Q: The target is an ASCH domain-containing protein from Phyllobacteriaceae: MLDLPVYTPQNWYWSVGEDARIWSSKARGYVESVPKGTPVTPIKSESDLTDVLAVHDVEGPVVRIPDRVSPAQAEIALYQHDNGILLGRVNALIEAYPYEPVRIWWRKATYISRGHPYLWALSIELGLADEMVDTLFLTAAKL

The starting design is a 65-residue minibinder: SNEEEEEALISFMRWLLNRGGSDPRVLKVLEALYEEAKEEREVDEENERKMEEIIEEMRRKVEAQ

Here is the predicted structure of the unmutated complex.
């Protein structure tokens, strides 16, 4: 095993996604090669890498937030967040809204857009910061 | 009908206004609802004025913060 100060999350090399591009934490960028014998840790996505690096206060790749997800992806992501509590809160809030188009949208939409005003209204009522909504969209897009 | 839909939207916008305190994100929601309604249909002139009054009231709440 290589010396720990050489291979920490902030100095680590990562093989990102299926195309296996190599991200260097030290260079804060993708590199074409690594030193011989260097451990390279596989990771499923740029968002997962950014999450891991954030634990160590290290900046990861710029993560593109999906513009939209399917309704099924959105509901599953909400269900997974905290053992179904968040999904329950969303369903209850939608039922309580004094505006039927919100309920029609939730039932009938073919996709859930990150920029939709009903989504903004729900996030405000639920106390969700933009970063949390972004995380939910990233989670949903992987489903 | 268009009249019923516009009345429901105005009521919803007022509901958001009354719950929104001084939160500038509420202003963004109100503006988006208004612009979306105008893109989807020709909104009655009186109802347009009512929506604008709600938005302006929210702007004042945000600015007074």
């Amino acid at each position: 095993m290589l010396d720990l100060p050489v291979y920490t999350p902030q100095n680590w090399y990562w093989s990102v996604g299926e195309d296996a591009r190599i991200w260097s934490s030290k260079a804060r960028g993708y590199v074409e090669s690594v030193p011989k014998g260097t451990p390279v840790t596989p990771i499923k996505s740029e968002s997962d890498l950014t999450d891991v690096l954030a634990v160590h206060d290290v900046e990861g790749p710029v993560v593109r937030i999906p513009d939209r997800v399917s309704p099924a992806q959105a509901e599953i992501a909400l269900y997974q967040h905290d053992n179904g509590i968040l999904l329950g809160r969303v369903n209850a809030l939608i039922e309580a809204y004094p505006y039927e188009p919100v309920r029609i949208w939730w039932r009938k939409a073919t996709y859930i857009s990150r920029g939709h005003p009903y989504l903004w209204a729900l996030s405000i009522e639920l106390g969700l910061a933009d970063e949390m909504v972004d995380t939910l969209f990233l989670t949903a897009a992987k489903l | 009908s268009n009249e019923e839909e516009e009345e429901a939207l105005i009521s919803f916008m007022r509901w958001l206004l009354n719950r929104g305190g001084s939160d500038p994100r509420v202003l963004k929601v109100l503006e988006a609802l208004y612009e979306e309604a105008k893109e989807e249909r020709e909104v009655d002139e009186e109802n347009e004025r009512k929506m604008e009054e709600i938005i302006e009231e929210m702007r004042r709440k945000v600015e007074a913060q």

Where do they meet?

A: Binder helix 1 lies along the target loop bearing Tyr97, Pro98 and Tyr99, and its Arg19 forms a salt bridge with target Glu125. Binder helix 2 covers a largely hydrophobic helical stretch of the target: Pro117, Tyr118, Trp120, Ala121 and Ile124. All structures and effects on binding here are computed predictions, not measurements.

Q: What comes of changing binder leucine 9 to phenylalanine and glutamate 45 to proline?

A: Predicted affinity rises, and this design becomes the incumbent, the best so far and the basis for further replacements. Phe9 in helix 1 rests against target Tyr99 as leucine did, while Pro45 in helix 3, like the glutamate, has no lasting target contact. Binder Glu5 gains packing and a hydrogen bond with Tyr99, and binder Lys28 loses its packing on target Trp120. Pairing aromatic rings may help, but neither replacement is tested alone.

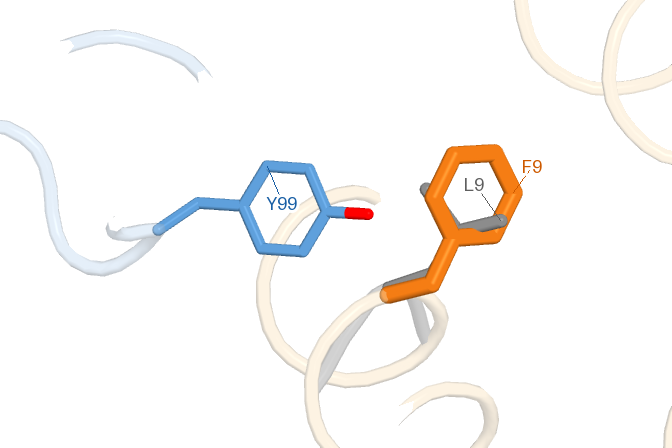
Binder leucine 9 to phenylalanine, with the old side chain in gray, the new one in orange and target Tyr99 in blue. Dashes in these pictures mark polar contacts in a single prediction; some don't hold up in repeat predictions, and the text doesn't count them.

Q: What about phenylalanine 12 to isoleucine with alanine 32 to tyrosine?

A: The modelled interface deteriorates sharply, leaving no reliable placement for the binder. In the incumbent, Phe12 nestles among target Tyr97, Pro98, Tyr99, Val102 and Tyr118, and Ala32 in helix 2 sits against target Pro117 and Trp120. Losing the ring, crowding the alanine's space, or both could be responsible.

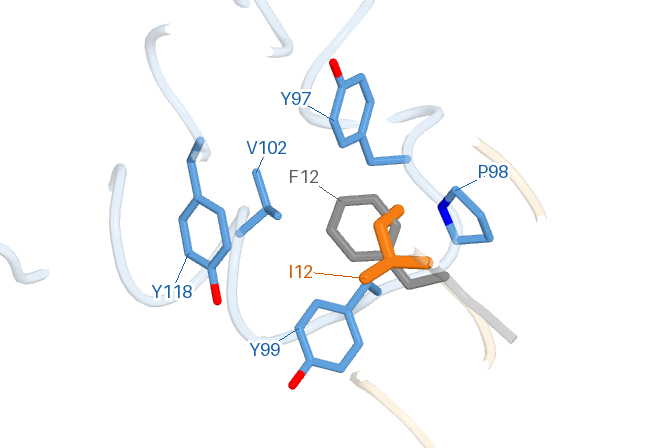
Binder phenylalanine 12 to isoleucine, overlaid on the incumbent's pose, with target Tyr97, Pro98, Tyr99, Val102 and Tyr118.

Q: And arginine 25 to isoleucine with alanine 32 to glycine, both in helix 2?

A: This design is predicted to bind far more weakly, and its position is uncertain. The incumbent's Arg25 leans on target Ile124. Isoleucine shortens that side chain and removes its charge, while glycine removes the methyl facing target Pro117 and Trp120 and may loosen the helix. Either could matter.

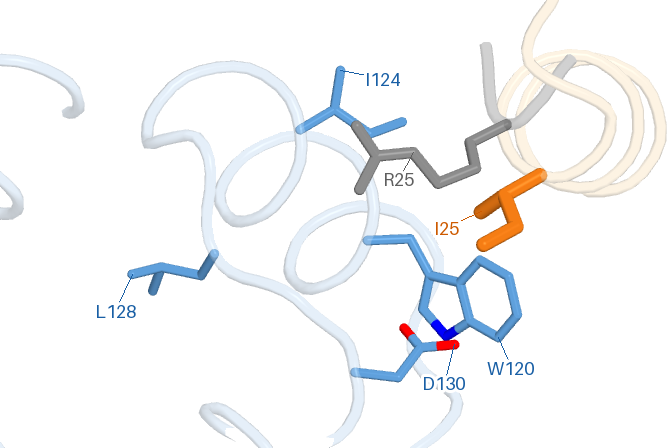
Binder arginine 25 to isoleucine, near target Trp120, Ile124, Leu128 and Asp130.

Q: How does glutamate 5 to arginine fare?

A: Predicted affinity falls. Glu5, early in helix 1, touches and hydrogen-bonds to target Tyr99, whereas arginine finds no steady partner. Binder Phe12 also loses contact with target Pro98 and Val102. A carboxylate can accept a hydrogen bond from tyrosine, which may explain the preference.

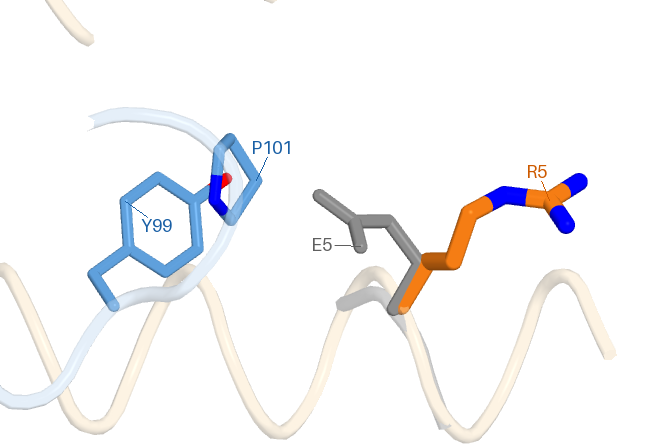
Binder glutamate 5 to arginine, beside target Tyr99 and Pro101.

Q: What does phenylalanine 9 to tryptophan do?

A: It is predicted to be strongly deleterious. Phe9 lies against target Tyr99, but with tryptophan no dependable arrangement emerges. The larger double ring plausibly does not fit there.

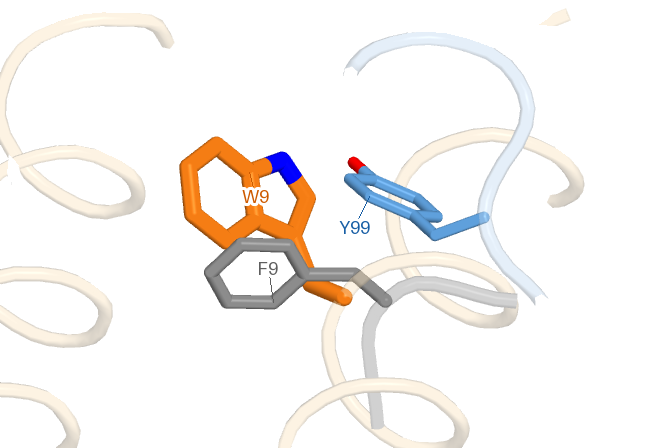
Binder phenylalanine 9 to tryptophan, overlaid on the incumbent's pose, with target Tyr99.

Q: And phenylalanine 12 to aspartate?

A: Predicted affinity falls steeply, and the binder cannot be placed with confidence. A short, charged side chain replaces the ring lodged between the target's Tyr97 loop, Val102 and Tyr118. That probably sacrifices packing and puts a carboxylate where shedding water is costly.

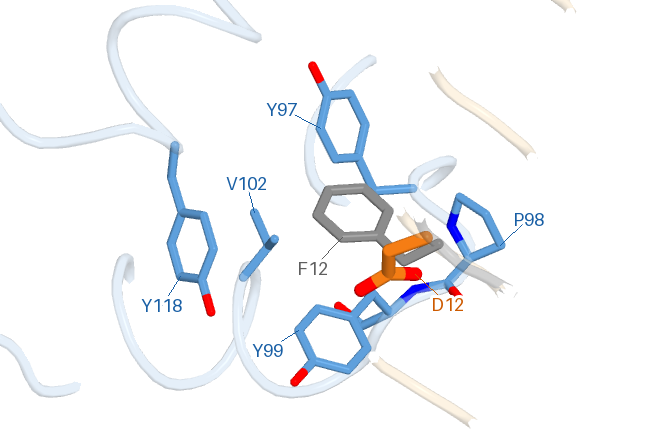
Binder phenylalanine 12 to aspartate, overlaid on the incumbent's pose, among target Tyr97, Pro98, Tyr99, Val102 and Tyr118.

Q: What about phenylalanine 12 to histidine with arginine 25 to leucine?

A: The pair is predicted to be neutral, so the incumbent stays. His12 keeps contact with target Tyr97 and Tyr99 and adds a hydrogen bond to Tyr97, but gives up Pro98, Val102 and Tyr118. Leu25 meets target Ile124 as arginine did. Elsewhere, binder Lys28 regains target Trp120, and binder Glu5 loses its packing on Tyr99. Gains and losses may balance.

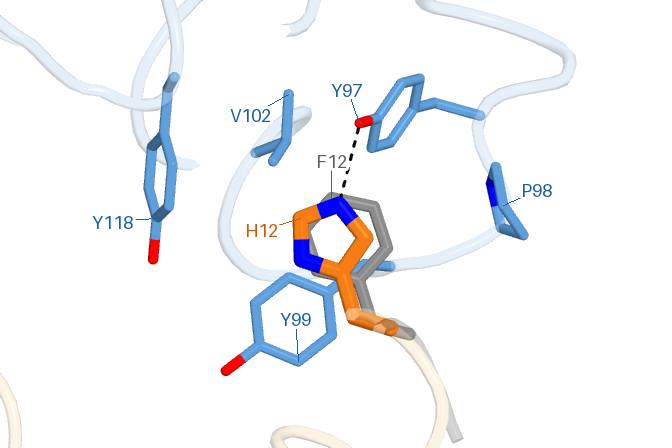
Binder phenylalanine 12 to histidine, among target Tyr97, Pro98, Tyr99, Val102 and Tyr118.

Q: And arginine 25 to leucine alone?

A: That design is predicted to bind much more weakly. Arg25 rests on target Ile124, but this variant has no trustworthy pose to compare. The contacts do not explain why the same leucine is tolerated alongside binder His12.

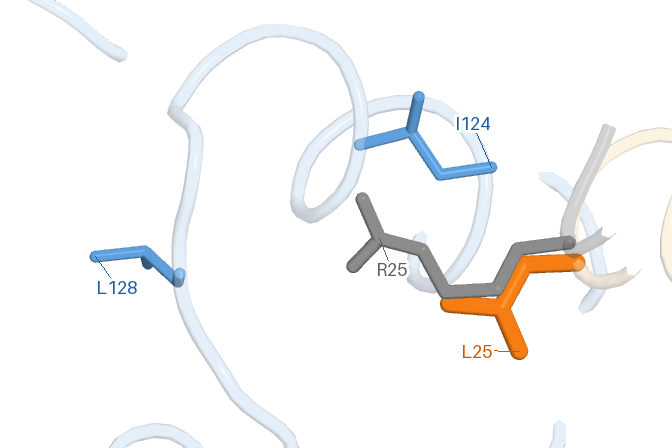
Binder arginine 25 to leucine, near target Ile124 and Leu128.

Q: What follows from phenylalanine 9 to leucine with valine 29 to alanine?

A: The modelled interface deteriorates greatly, with no settled binding mode. Position 9, facing target Tyr99, reverts to its starting residue, while alanine trims the helix 2 valine that touches target Trp120 and Ala121. A gap there is a reasonable suspicion, though the two effects cannot be separated.

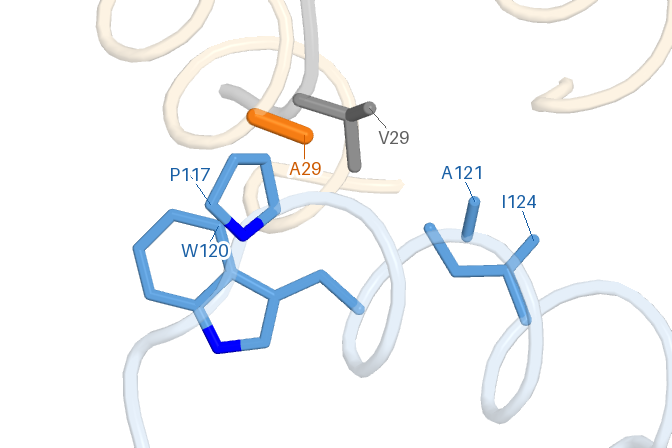
Binder valine 29 to alanine, facing target Pro117, Trp120, Ala121 and Ile124.

Q: How about tryptophan 15 to tyrosine?

A: This replacement is predicted to be beneficial and joins the incumbent. Tyr15 in helix 1 keeps tryptophan's contacts with target Tyr97 and Pro98, and adds packing and a hydrogen bond with target Glu125. Its hydroxyl seems well placed for that carboxylate. Binder Arg25 also gains a hydrogen bond to the backbone of target Leu128, although packing is lost between binder Glu5 and target Tyr99, and between binder Phe12 and target Pro98.

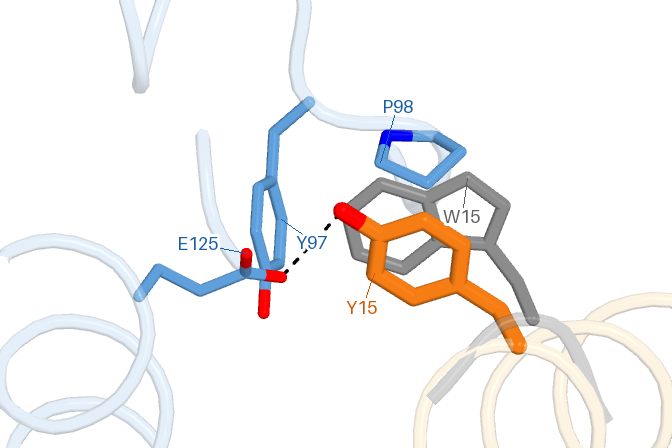
Binder tryptophan 15 to tyrosine, with target Tyr97, Pro98 and Glu125.

Q: What of alanine 8 to tryptophan with phenylalanine 9 to tyrosine?

A: Predicted affinity falls a long way, and no convincing complex forms. In the incumbent's helix 1, Ala8 only grazes target Tyr99, while Phe9 sits against it. Added bulk may crowd that loop, but neither replacement can be singled out.

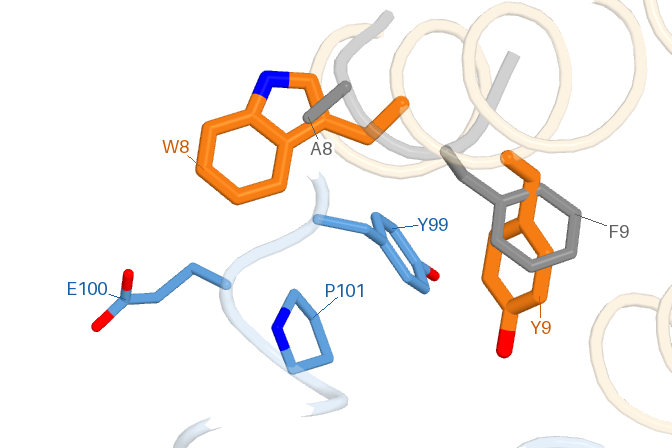
Binder alanine 8 to tryptophan and phenylalanine 9 to tyrosine, near target Tyr99, Glu100 and Pro101.

Q: And glutamate 5 to lysine with phenylalanine 9 to tryptophan?

A: Together they are predicted to be highly deleterious, leaving the binder's placement unresolved. Both original residues engage target Tyr99, Glu5 by a hydrogen bond and Phe9 by packing. The result agrees with the earlier designs that separately put a positive charge at 5 and tryptophan at 9.

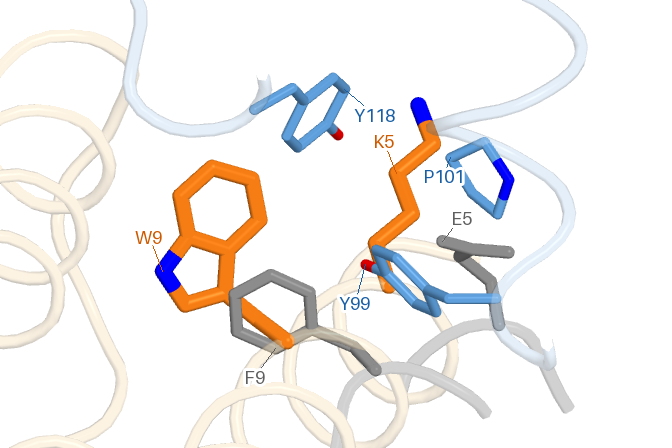
Binder phenylalanine 9 to tryptophan and glutamate 5 to lysine, near target Tyr99, Pro101 and Tyr118.

Q: What happens with phenylalanine 12 to tyrosine and glutamate 36 to methionine?

A: The design is predicted to bind more tightly, and both replacements are carried forward. Tyr12 retains the ring contacts with target Tyr97, Tyr99 and Val102 and adds a hydrogen bond to Tyr97. In helix 2, Glu36 touched target Pro117, whereas Met36 lies against target Tyr118. Binder Tyr15 loses its contact with Tyr97. The gain could come from the new hydroxyl, from methionine suiting an aromatic neighbor, or from both.

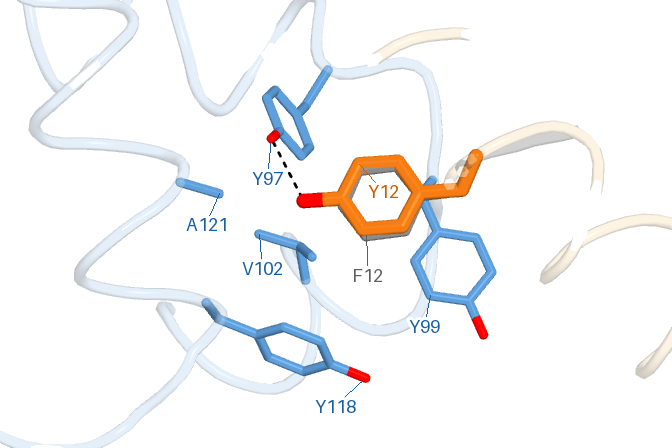
Binder phenylalanine 12 to tyrosine, among target Tyr97, Tyr99, Val102, Tyr118 and Ala121.

Q: How do phenylalanine 9 to methionine and valine 29 to threonine compare with that?

A: Predicted affinity hardly moves, and the incumbent stands. Met9 takes over the packing on target Tyr99. Thr29 keeps target Ala121 but trades Trp120 for Pro117. Threonine is branched like valine and similar in size, which may be why it fits.

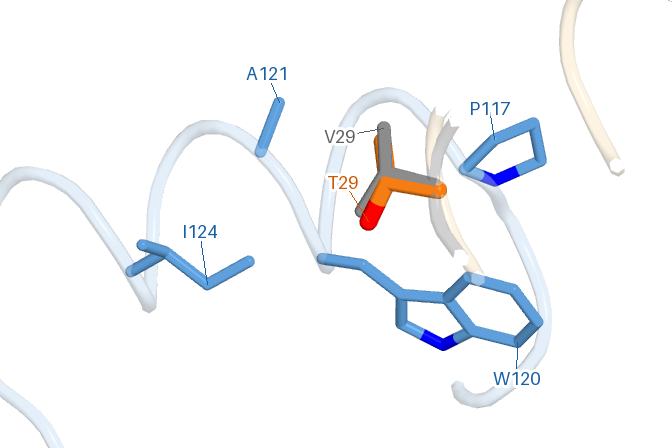
Binder valine 29 to threonine, facing target Pro117, Trp120, Ala121 and Ile124.

Q: What about tyrosine 15 to isoleucine with leucine 16 to phenylalanine?

A: The modelled interface is about as good as before, so neither is kept. Ile15 still touches target Pro98 but loses the packing and hydrogen bond with Glu125. Next along helix 1, Leu16 only brushed target Tyr97 and Ala121, whereas Phe16 settles against Ala121, Ile124 and Glu125. Binder Arg19 and Asp23 also reach target Pro98 and Ile124, respectively. The added packing may offset the lost bond.

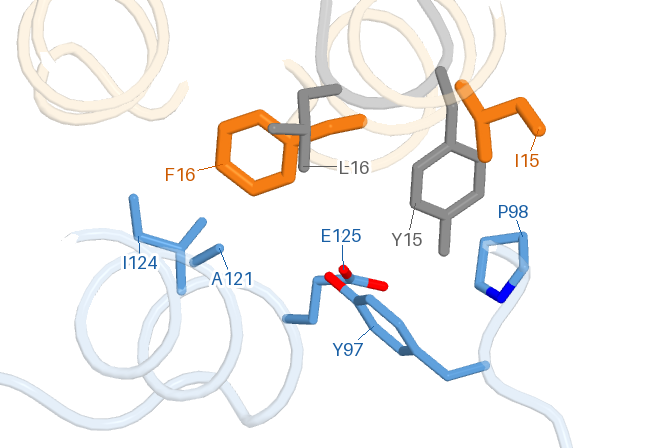
Binder leucine 16 to phenylalanine and tyrosine 15 to isoleucine, with target Tyr97, Pro98, Ala121, Ile124 and Glu125.

Q: And lysine 28 to phenylalanine?

A: It is predicted to be neutral and is not retained. Lys28 in helix 2 scarcely reaches target Trp120, while phenylalanine lies against it. An extra aromatic contact evidently need not raise predicted affinity.

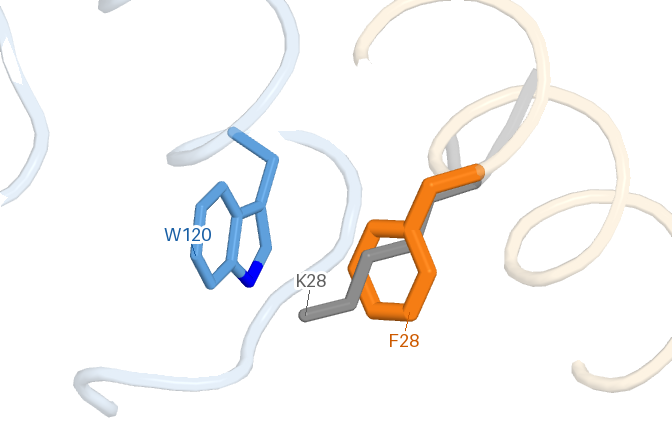
Binder lysine 28 to phenylalanine, beside target Trp120.

Q: What results from phenylalanine 9 to leucine with lysine 28 to arginine?

A: Predicted affinity is essentially unchanged, so the incumbent remains. Leu9 maintains contact with target Tyr99 and Arg28 rests on target Trp120, while binder Leu33 loses target Pro117. In this setting, position 9 does not appear to require a ring.

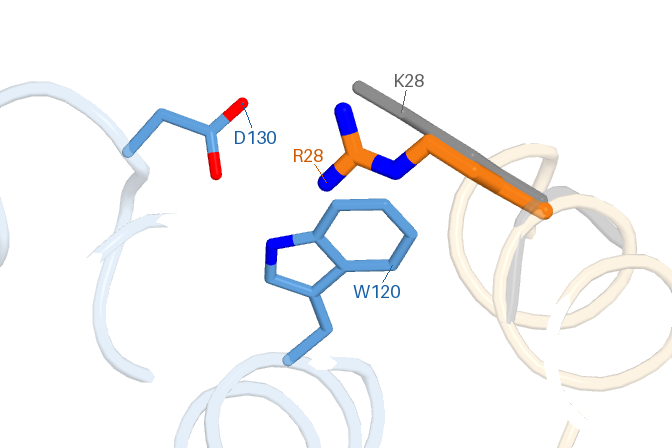
Binder lysine 28 to arginine, near target Trp120 and Asp130.

Q: Which design is best overall?

A: It is the one combining leucine 9 to phenylalanine, phenylalanine 12 to tyrosine, tryptophan 15 to tyrosine, glutamate 36 to methionine and glutamate 45 to proline. It is predicted to bind far more tightly than the start, through a confidently modelled interface.

Its sequence is: SNEEEEEAFISYMRYLLNRGGSDPRVLKVLEALYEMAKEEREVDPENERKMEEIIEEMRRKVEAQ

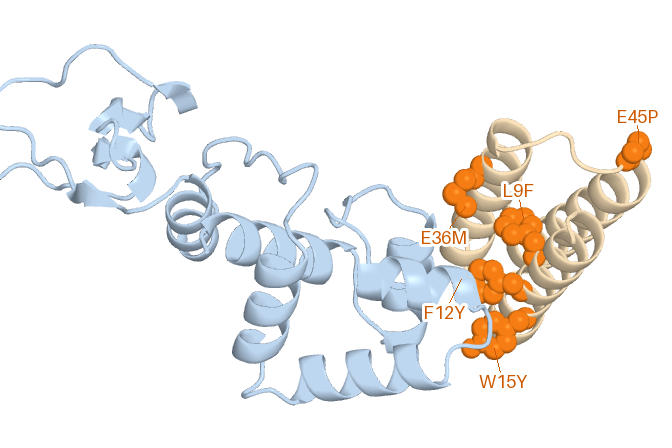
The whole final complex, with the target in pale blue, the binder in pale orange and side chains that differ from the start as orange spheres.

Q: So what does this target want from a binder?

A: On binder helix 1, the predictions favor a ring at position 12, set between target Tyr97 and Tyr99. Phenylalanine serves, and tyrosine and histidine, each seen only with a second replacement, add a hydrogen bond to Tyr97. Position 9 suits a moderately sized hydrophobic side chain against Tyr99, whether phenylalanine, leucine or methionine. Tyr15 is the one gain isolated by a single replacement, and it joins binder Arg19 in engaging target Glu125, though Ile15 paired with Phe16 does about as well.

On binder helix 2, they favor Arg25 reaching target Ile124 and the Leu128 backbone, a valine-sized residue at 29 against target Ala121, and alanine at 32 against target Pro117 and Trp120. Binder Val26, Leu33 and Met36 complete the hydrophobic face over target Ile124, Pro117 and Tyr118, while position 28 accepts lysine, arginine or phenylalanine.

The predictions argue against tryptophan at binder position 9, aspartate at 12, a positive charge at 5 and leucine alone at 25. Bulk at 8, tyrosine at 9, isoleucine at 12 or 25, alanine at 29, and glycine or tyrosine at 32 also deserve caution, although each appears only in a pair.